The target was the cyanophage baseplate Pam3 plug gp18 domain-containing protein from Bacillota: MASVVIPLTPGTNQSLSCTLPVDSRNITLMFQFTYNSIGGYWFMTVKDKTGTVLLDGVPLVTGQYPAANLLRQYQYLGIGSAYVVPASSALTGDPDFNSLGSDYVLVWSDTAA

The starting design was a 63-residue minibinder: DRERERERRARELEARVLRNLREFFKDYEGPRFEHEELPDGSVRVIVIVDGLTFINIFALDNN

Predicted structure:
């Protein structure tokens, strides 16, 4: 199982493209990360390499067993699994504007078993 | 005048995001960084590491 830690910068909206290994394939994805200060959450939009929106407005939240995989409902897309992981076990809650990319990291991995 | 302020803010954003990305990859072997201010004031940083290429774009926030 391969995993990639997505390099995000705290305190700024950002977009990112990269090619990720999923199920022995390489898939190019384009991400847009936007913080909603009213709701207090980061949201992720994922597009394929042609610019087609695959996922729109997925909230970046930490999960407890078994709902940790942000993409659980989207397995049909074949683009892998995604987890918001606290950098330390003492952290609770979800990433805010200044903690995504530092105290909380986004990890992308193969389709979960 | 407004253009000079935008250029200053873009350079400050570029410095901050480069510092963050260098710290993020500090324990990786041989990361390469390329960066550029784009004409609209956004900053593009390309990181090549571990056989992966990340193309990050940071828009200049409104102040």
């Amino acid at each position: 199982m391969a995993s990639v830690v997505i390099p995000l910068t705290p305190g700024t909206n950002q977009s990112l493209s990269c090619t990720l290994p999923v199920d022995s394939r390489n898939i190019t994805l384009m991400f847009q990360f936007t913080y909603n200060s009213i709701g207090g959450y980061w949201f992720m939009t994922v597009k394929d390499k042609t610019g087609t929106v695959l996922l729109d407005g997925v909230p970046l939240v930490t999960g407890q067993y078994p709902a940790a995989n942000l993409l659980r409902q989207y397995q049909y897309l074949g683009i892998g699994s995604a987890y918001v992981v606290p950098a330390s076990s003492a952290l609770t809650g979800d990433p805010d504007f200044n903690s995504l990319g530092s105290d909380y990291v986004l990890v992308w991995s193969d389709t979960a078993a | 005048d407004r253009e000079r302020e935008r250029e200053r803010r873009a350079r400050e954003l570029e410095a901050r995001v480069l510092r963050n990305l260098r710290e993020f990859f500090k324990d990786y072997e041989g990361p390469r960084f390329e960066h550029e201010e784009l004409p609209d004031g956004s900053v593009r940083v390309i990181v090549i590491v571990d056989g992966l290429t990340f193309i990050n774009i940071f828009a200049l926030d409104n102040n």

The site lay mostly near the target's N-terminus, where a loop from Val4 to Asn13 led into a strand from Gln14 to Pro21. The binder's third strand paired with that strand through backbone hydrogen bonds, while its first helix lay against the loop. All structures and binding effects described here were computed, and none was measured in the laboratory. Each candidate was compared with its parent, the best design up to that point.

## Candidate 1: Phe54 to His

Phe54 to His was a large predicted loss for binding. From the binder's third strand, the phenylalanine had packed against target Val4, Pro7, Leu16 and Cys18, whereas histidine only grazed Ser17, Cys18 and Thr19. Binder Leu21, Leu52 and Asn56 also lost contacts, suggesting that a polar ring on this hydrophobic patch unsettled the wider interface.

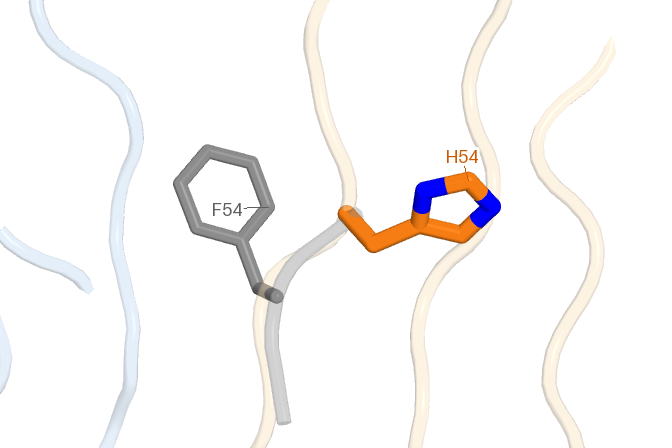
Phe54 to His, with the old binder overlaid on the new pose, the old side chain gray and the new orange; target residues, blue in other close-ups, are too distant to appear. Throughout, dashed lines are the polar contacts of just the one model drawn; some don't hold up in repeat predictions, and the text doesn't count them.

## Candidate 2: Leu13 to Tyr

When Leu13 was changed to Tyr, modelled recognition of the target deteriorated. This helix leucine had only brushed target Thr12, while tyrosine packed against it and formed a hydrogen bond. The added contacts did not explain the loss, and the starting design remained the parent.

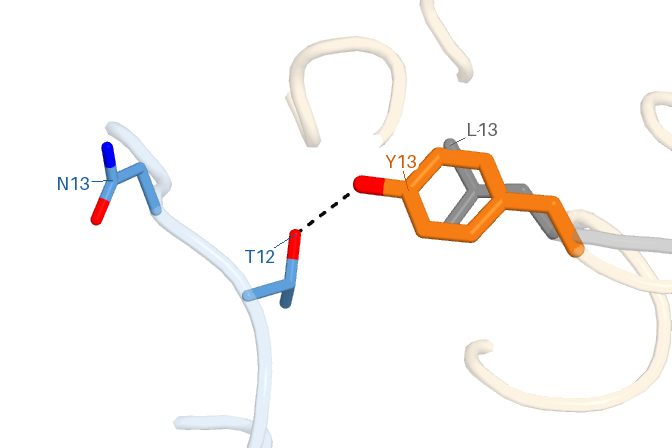
Leu13 to Tyr, beside target Thr12 and Asn13.

## Candidate 3: Glu7 to Ala and Ile55 to Asp

The binder with Glu7 to Ala and Ile55 to Asp was expected to bind far more avidly than the parent. Helix position 7 had no steady target contact in either form, and strand position 55 kept its backbone pairing with target Ser17. Binder Asn62 gained packing against target Phe97, while binder Asn56 lost its hydrogen bond to the target Pro7 backbone. These shifts did not readily explain so large a gain, and neither substitution was tested alone. Both were carried forward.

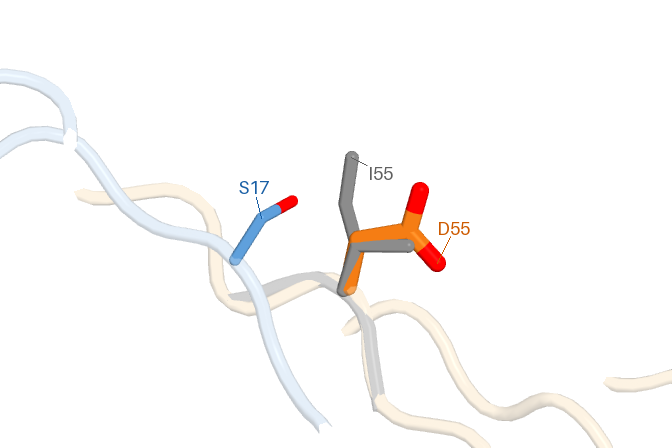
Ile55 to Asp, beside target Ser17.

## Candidate 4: Phe58 to Tyr

Phe58 to Tyr was predicted to weaken binding. Either ring reached from the third strand to target Thr9, Thr12 and Gln14, but the new hydroxyl found no hydrogen bond with the target, and binder Val17 lost its packing against target Thr9. An unpartnered polar group may have been the cost, and the parent was retained.

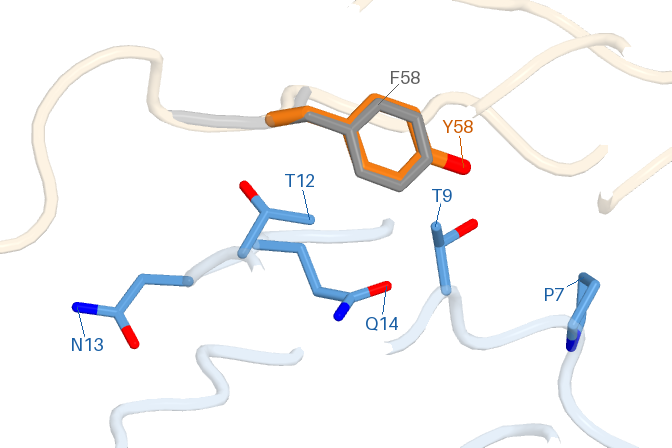
Phe58 to Tyr, among target Pro7, Thr9, Thr12, Asn13 and Gln14.

## Candidate 5: Val47 to Thr and Ala59 to Gln

With Val47 to Thr and Ala59 to Gln in place, the binder outperformed the parent in the predictions. Position 47, on the second strand, made no steady target contact before or after. In the loop after the third strand, Gln59 did what alanine had done, hydrogen-bonding through its backbone to target Thr12 and Asn13 and packing against Asn13. Binder Asn56 recovered its bond to the target Pro7 backbone, which may have helped, though neither substitution could be credited alone. Both entered the parent.

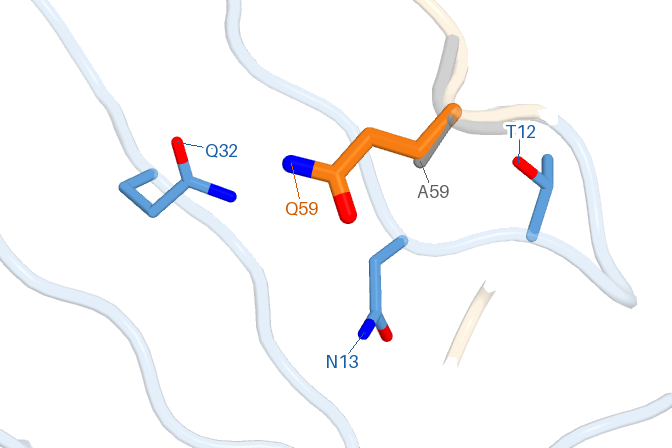
Ala59 to Gln, near target Thr12, Asn13 and Gln32.

## Candidate 6: Val17 to His and Phe58 to Tyr

Val17 to His with Phe58 to Tyr was a large loss for computed binding. In the parent, both positions had touched target Thr9, one from the helix and one from the strand. The candidate could not be placed reliably on the target, so its contacts were unknown. A bulkier, polar histidine may have fitted poorly against the target loop, but the pair did not isolate it.

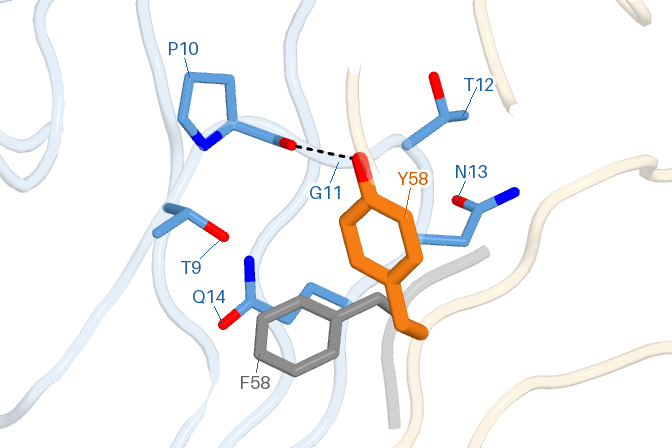
Phe58 to Tyr, with target Thr9 through Gln14.

## Candidate 7: Phe24 to Leu

The binder with Phe24 to Leu was expected to bind more avidly than the parent. The helix phenylalanine had rested on target Val5, Ile6 and Pro7; leucine kept Val5 and Pro7 and reached Val105 in place of Ile6. Along the helix, binder Leu13 now packed against target Thr12, binder Leu21 met target Pro7, and binder Asn20 bonded to the target Gly101 backbone. Removing the rigid ring probably let the helix settle more closely, and this candidate became the parent.

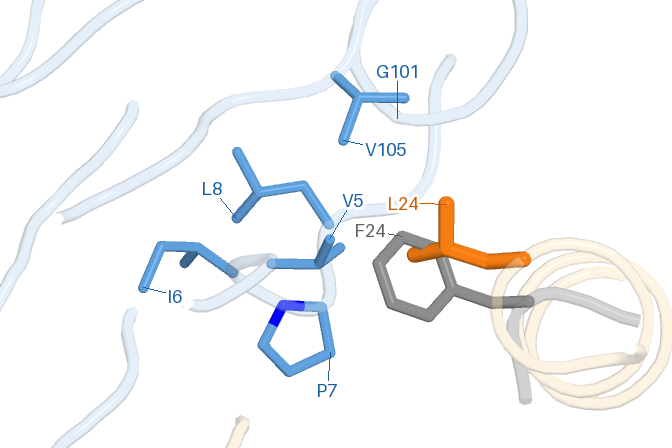
Phe24 to Leu, with target Val5 through Leu8, Gly101 and Val105.

## Candidate 8: Phe58 to Tyr

On this parent, Phe58 to Tyr was predicted to leave binding essentially unchanged. The ring still covered target Thr9, Thr12 and Gln14, and this time the tyrosine also hydrogen-bonded to the target Pro7 backbone. That bond may have just repaid the cost of burying a hydroxyl, which would account for the difference from candidate 4. Phe58 stayed.

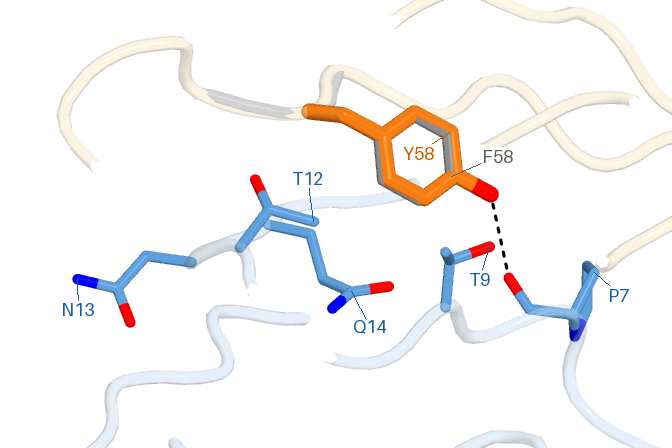
Phe58 to Tyr, surrounded by target Pro7, Thr9, Thr12, Asn13 and Gln14.

## Candidate 9: Thr53 to Leu

With Thr53 to Leu in place, the binder roughly matched the parent's predicted binding. Both residues only skimmed target Ser17, Cys18 and Thr19 from the third strand, so the added hydrophobic surface apparently had little to pack against. The substitution was not kept.

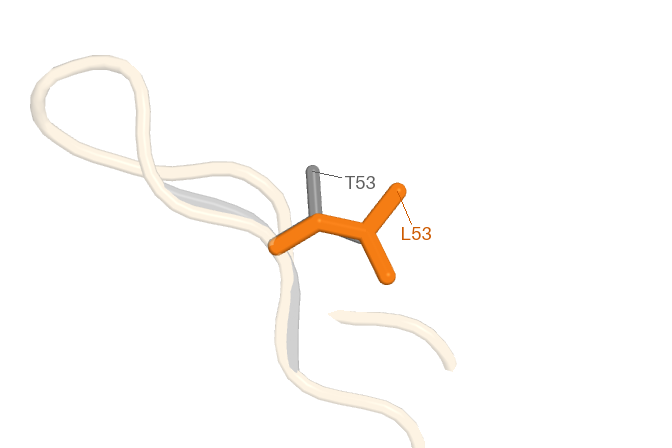
Thr53 to Leu, with no target residue near enough to draw.

## Candidate 10: Val17 to Ile and Asn62 to Pro

Val17 to Ile with Asn62 to Pro was computed to be about neutral for binding. Isoleucine, branched and hydrophobic like valine, preserved the packing against target Thr9. Proline gave up the loop asparagine's contacts with target Thr12, Asn13 and Phe97, and binder Leu24 lost touch with target Pro7. Those contacts seemed dispensable, unless the isoleucine compensated for them. Neither substitution was kept.

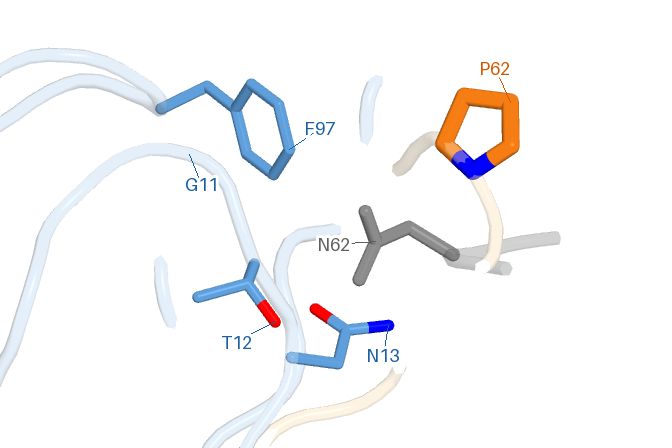
Asn62 to Pro, near target Gly11, Thr12, Asn13 and Phe97.

## Candidate 11: Asn56 to Trp

When Asn56 was changed to Trp, predicted recognition deteriorated sharply. In the middle of the paired strand, asparagine had bonded to the target Pro7 backbone and packed against Leu16. Tryptophan traded that bond for one to target Gln14 and touched Ile6, Pro7, Leu8, Gln14, Leu16 and Phe33. Despite the broader contact, its bulk probably crowded the space between the target's loop and strand.

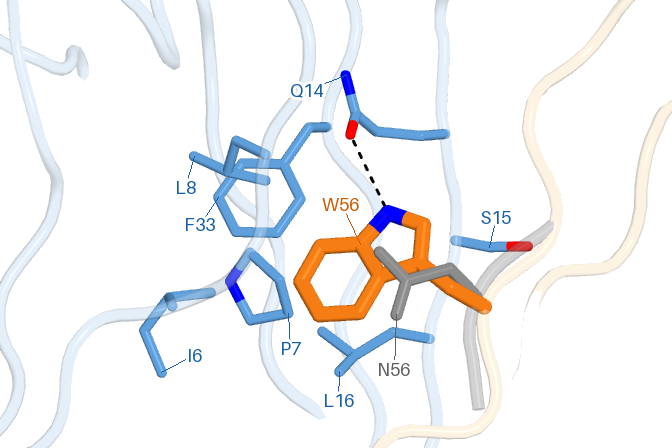
Asn56 to Trp, among target Ile6 through Leu8, Gln14 through Leu16, and Phe33.

## Candidate 12: Asn56 to Phe and Gln59 to Asn

The binder with Asn56 to Phe and Gln59 to Asn was expected to bind far less avidly than the parent. Phe56 packed against target Pro7, Gln14 and Leu16 without the hydrogen bond, and Asn59 let go of target Thr12 and Asn13. The binder's tail picked up contacts there, but its helix residues Asn20 and Leu24 lost some of theirs. Crowding at position 56 was again plausible, though either substitution could have contributed.

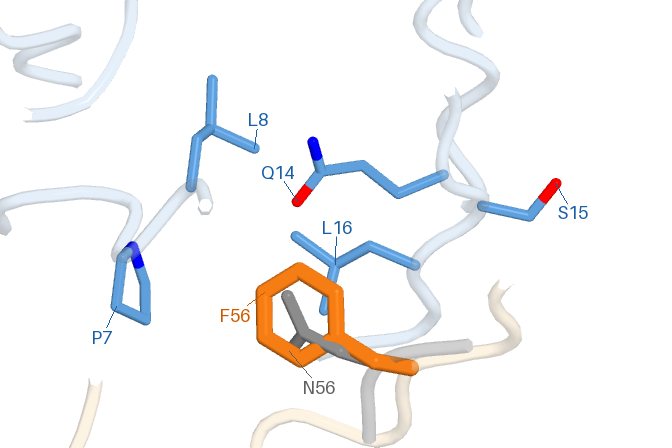
Asn56 to Phe, with target Pro7, Leu8 and Gln14 through Leu16.

## Candidate 13: Phe58 to Tyr and Gln59 to Glu

Phe58 to Tyr with Gln59 to Glu was predicted to leave binding much as it was. Tyrosine again bonded to the target Pro7 backbone, and glutamate preserved glutamine's contacts with target Thr12 and Asn13, probably because those hydrogen bonds came from the binder's main chain. Binder Leu24 and Asn62 each lost some packing, and the parent stood.

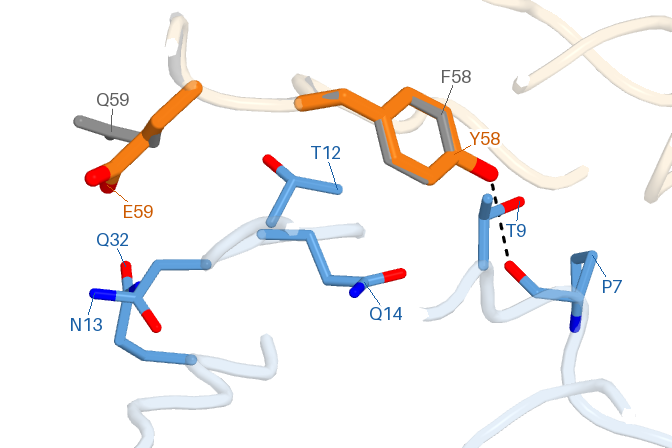
Phe58 to Tyr and Gln59 to Glu, with target Pro7, Thr9, Thr12 through Gln14, and Gln32.

## Candidate 14: Phe58 to Leu

With Phe58 to Leu in place, the modelled binder was about level with the parent. Leucine held target Thr12 and Gln14 but no longer reached Thr9, which also lost its hydrogen bond with binder Asn20. New bonds from binder Asn56 to target Gln14 and from binder Asn62 to target Thr12 may have offset this. A ring therefore seemed unnecessary here, although Phe58 was retained.

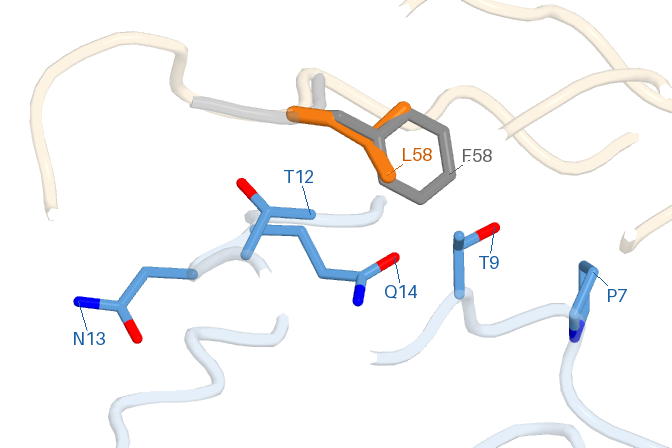
Phe58 to Leu, beside target Pro7, Thr9 and Thr12 through Gln14.

## Candidate 15: Val17 to Ser

Val17 to Ser was a large predicted loss for binding. Valine had packed against target Thr9, and with serine no trustworthy bound arrangement emerged. Taken with the isoleucine and histidine candidates, this suggested that the helix needed an aliphatic side chain here to seat against the target loop.

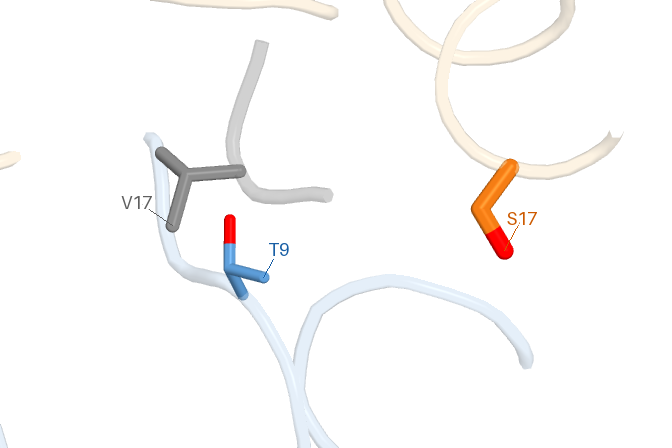
Val17 to Ser, with the variant overlaid on the earlier design's pose beside target Thr9.

## Candidate 16: Arg16 to Ser and Asn56 to Tyr

When Arg16 was changed to Ser and Asn56 to Tyr, computed recognition fell steeply. Serine lost the helix arginine's hydrogen bonds to the backbone of target Pro10 and Gly11, and binder Asn20, Leu21 and Leu24 also shed contacts. Tyr56 still bonded to the target Pro7 backbone and packed against Pro7 and Leu16. The ring's bulk, the missing arginine or both could have been responsible.

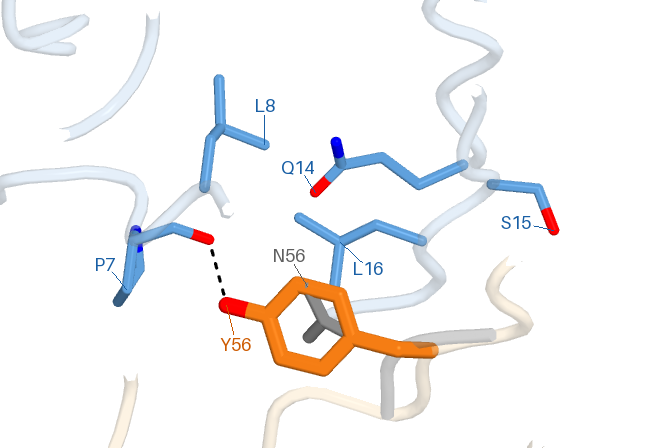
Asn56 to Tyr, with target Pro7, Leu8 and Gln14 through Leu16.

## Candidate 17: Leu24 to Met

The binder with Leu24 to Met was expected to bind about as avidly as the parent. Methionine kept the helix against target Val5 and Pro7 and touched Gly101 instead of Val105. Either non-aromatic hydrophobic side chain seemed to suit this spot, and Leu24 stayed.

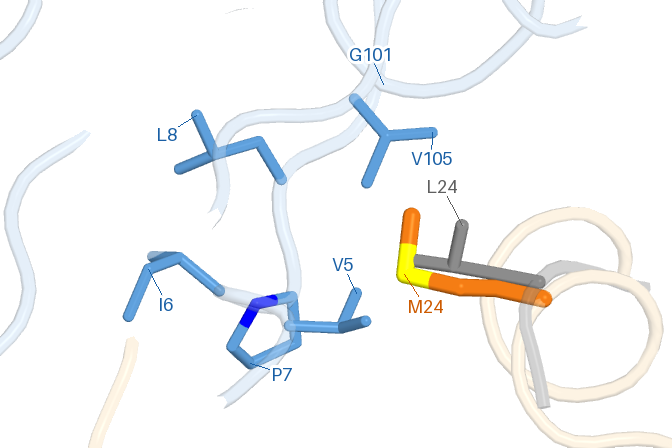
Leu24 to Met, with target Val5 through Leu8, Gly101 and Val105.

## Candidate 18: Leu52 to Phe and Ile57 to Leu

Leu52 to Phe with Ile57 to Leu was predicted to weaken binding. On the third strand, Phe52 extended leucine's contact with target Val4 to Leu20, Pro21 and Trp108, while position 57 kept its backbone pairing with target Ser15. Binder Tyr28 and Thr47 gained contacts, but binder Phe54 lost target Leu20 and binder Asn62 lost target Thr12. The new ring may have competed with Phe54, or leucine may have supported the strand less well than isoleucine; the contacts could not settle which.

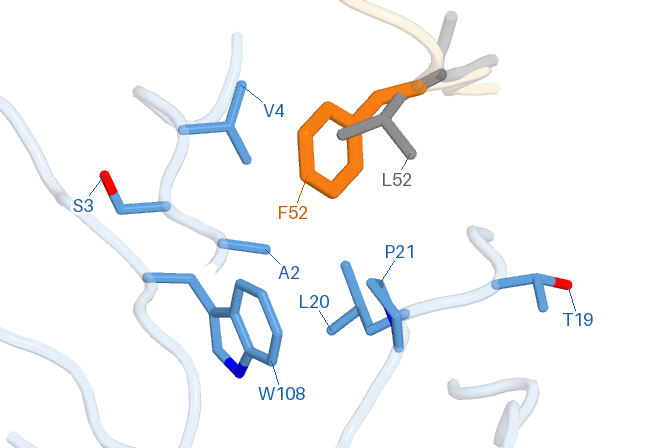
Leu52 to Phe, among target Ala2 through Val4, Thr19 through Pro21, and Trp108.

## What the target wanted

The best design was candidate 7, carrying Glu7 to Ala, Phe24 to Leu, Val47 to Thr, Ile55 to Asp and Ala59 to Gln. Its interface was confidently modelled, and it was predicted to bind far better than the start.

Its sequence was: DRERERARRARELEARVLRNLRELFKDYEGPRFEHEELPDGSVRVITIVDGLTFDNIFQLDNN

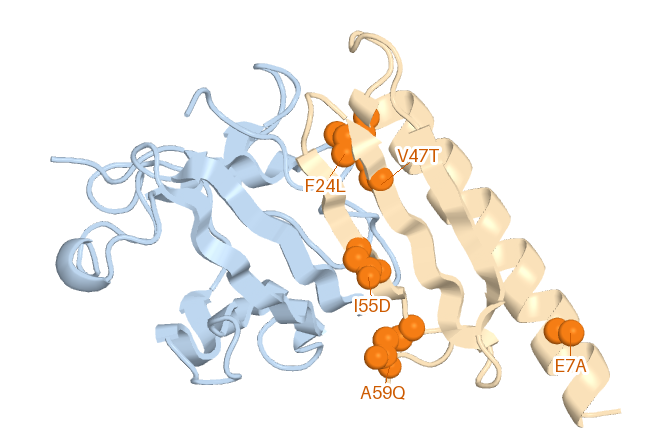
The final complex, with the target pale blue, the binder pale orange and the side chains that differ from the start as orange spheres.

The predictions favored a binder whose backbone at positions 55, 57 and 59 paired with target Ser17, Ser15 and Asn13, with Phe54 covering the hydrophobic patch around target Pro7 and Leu16. They preferred a compact asparagine at binder position 56, while position 58 accepted phenylalanine, leucine or a hydrogen-bonded tyrosine. Asp55 and Gln59 were favored only as parts of double substitutions.

On the binder's helix, the predictions favored valine or isoleucine at position 17 against target Thr9, and leucine or methionine at 24 against target Val5 and Pro7, with binder Arg16 and Asn20 bonding to the target loop's backbone. They argued against polar residues at 17, histidine at 54, tyrosine at 13 and aromatic bulk at 56, even where a larger side chain touched more of the target.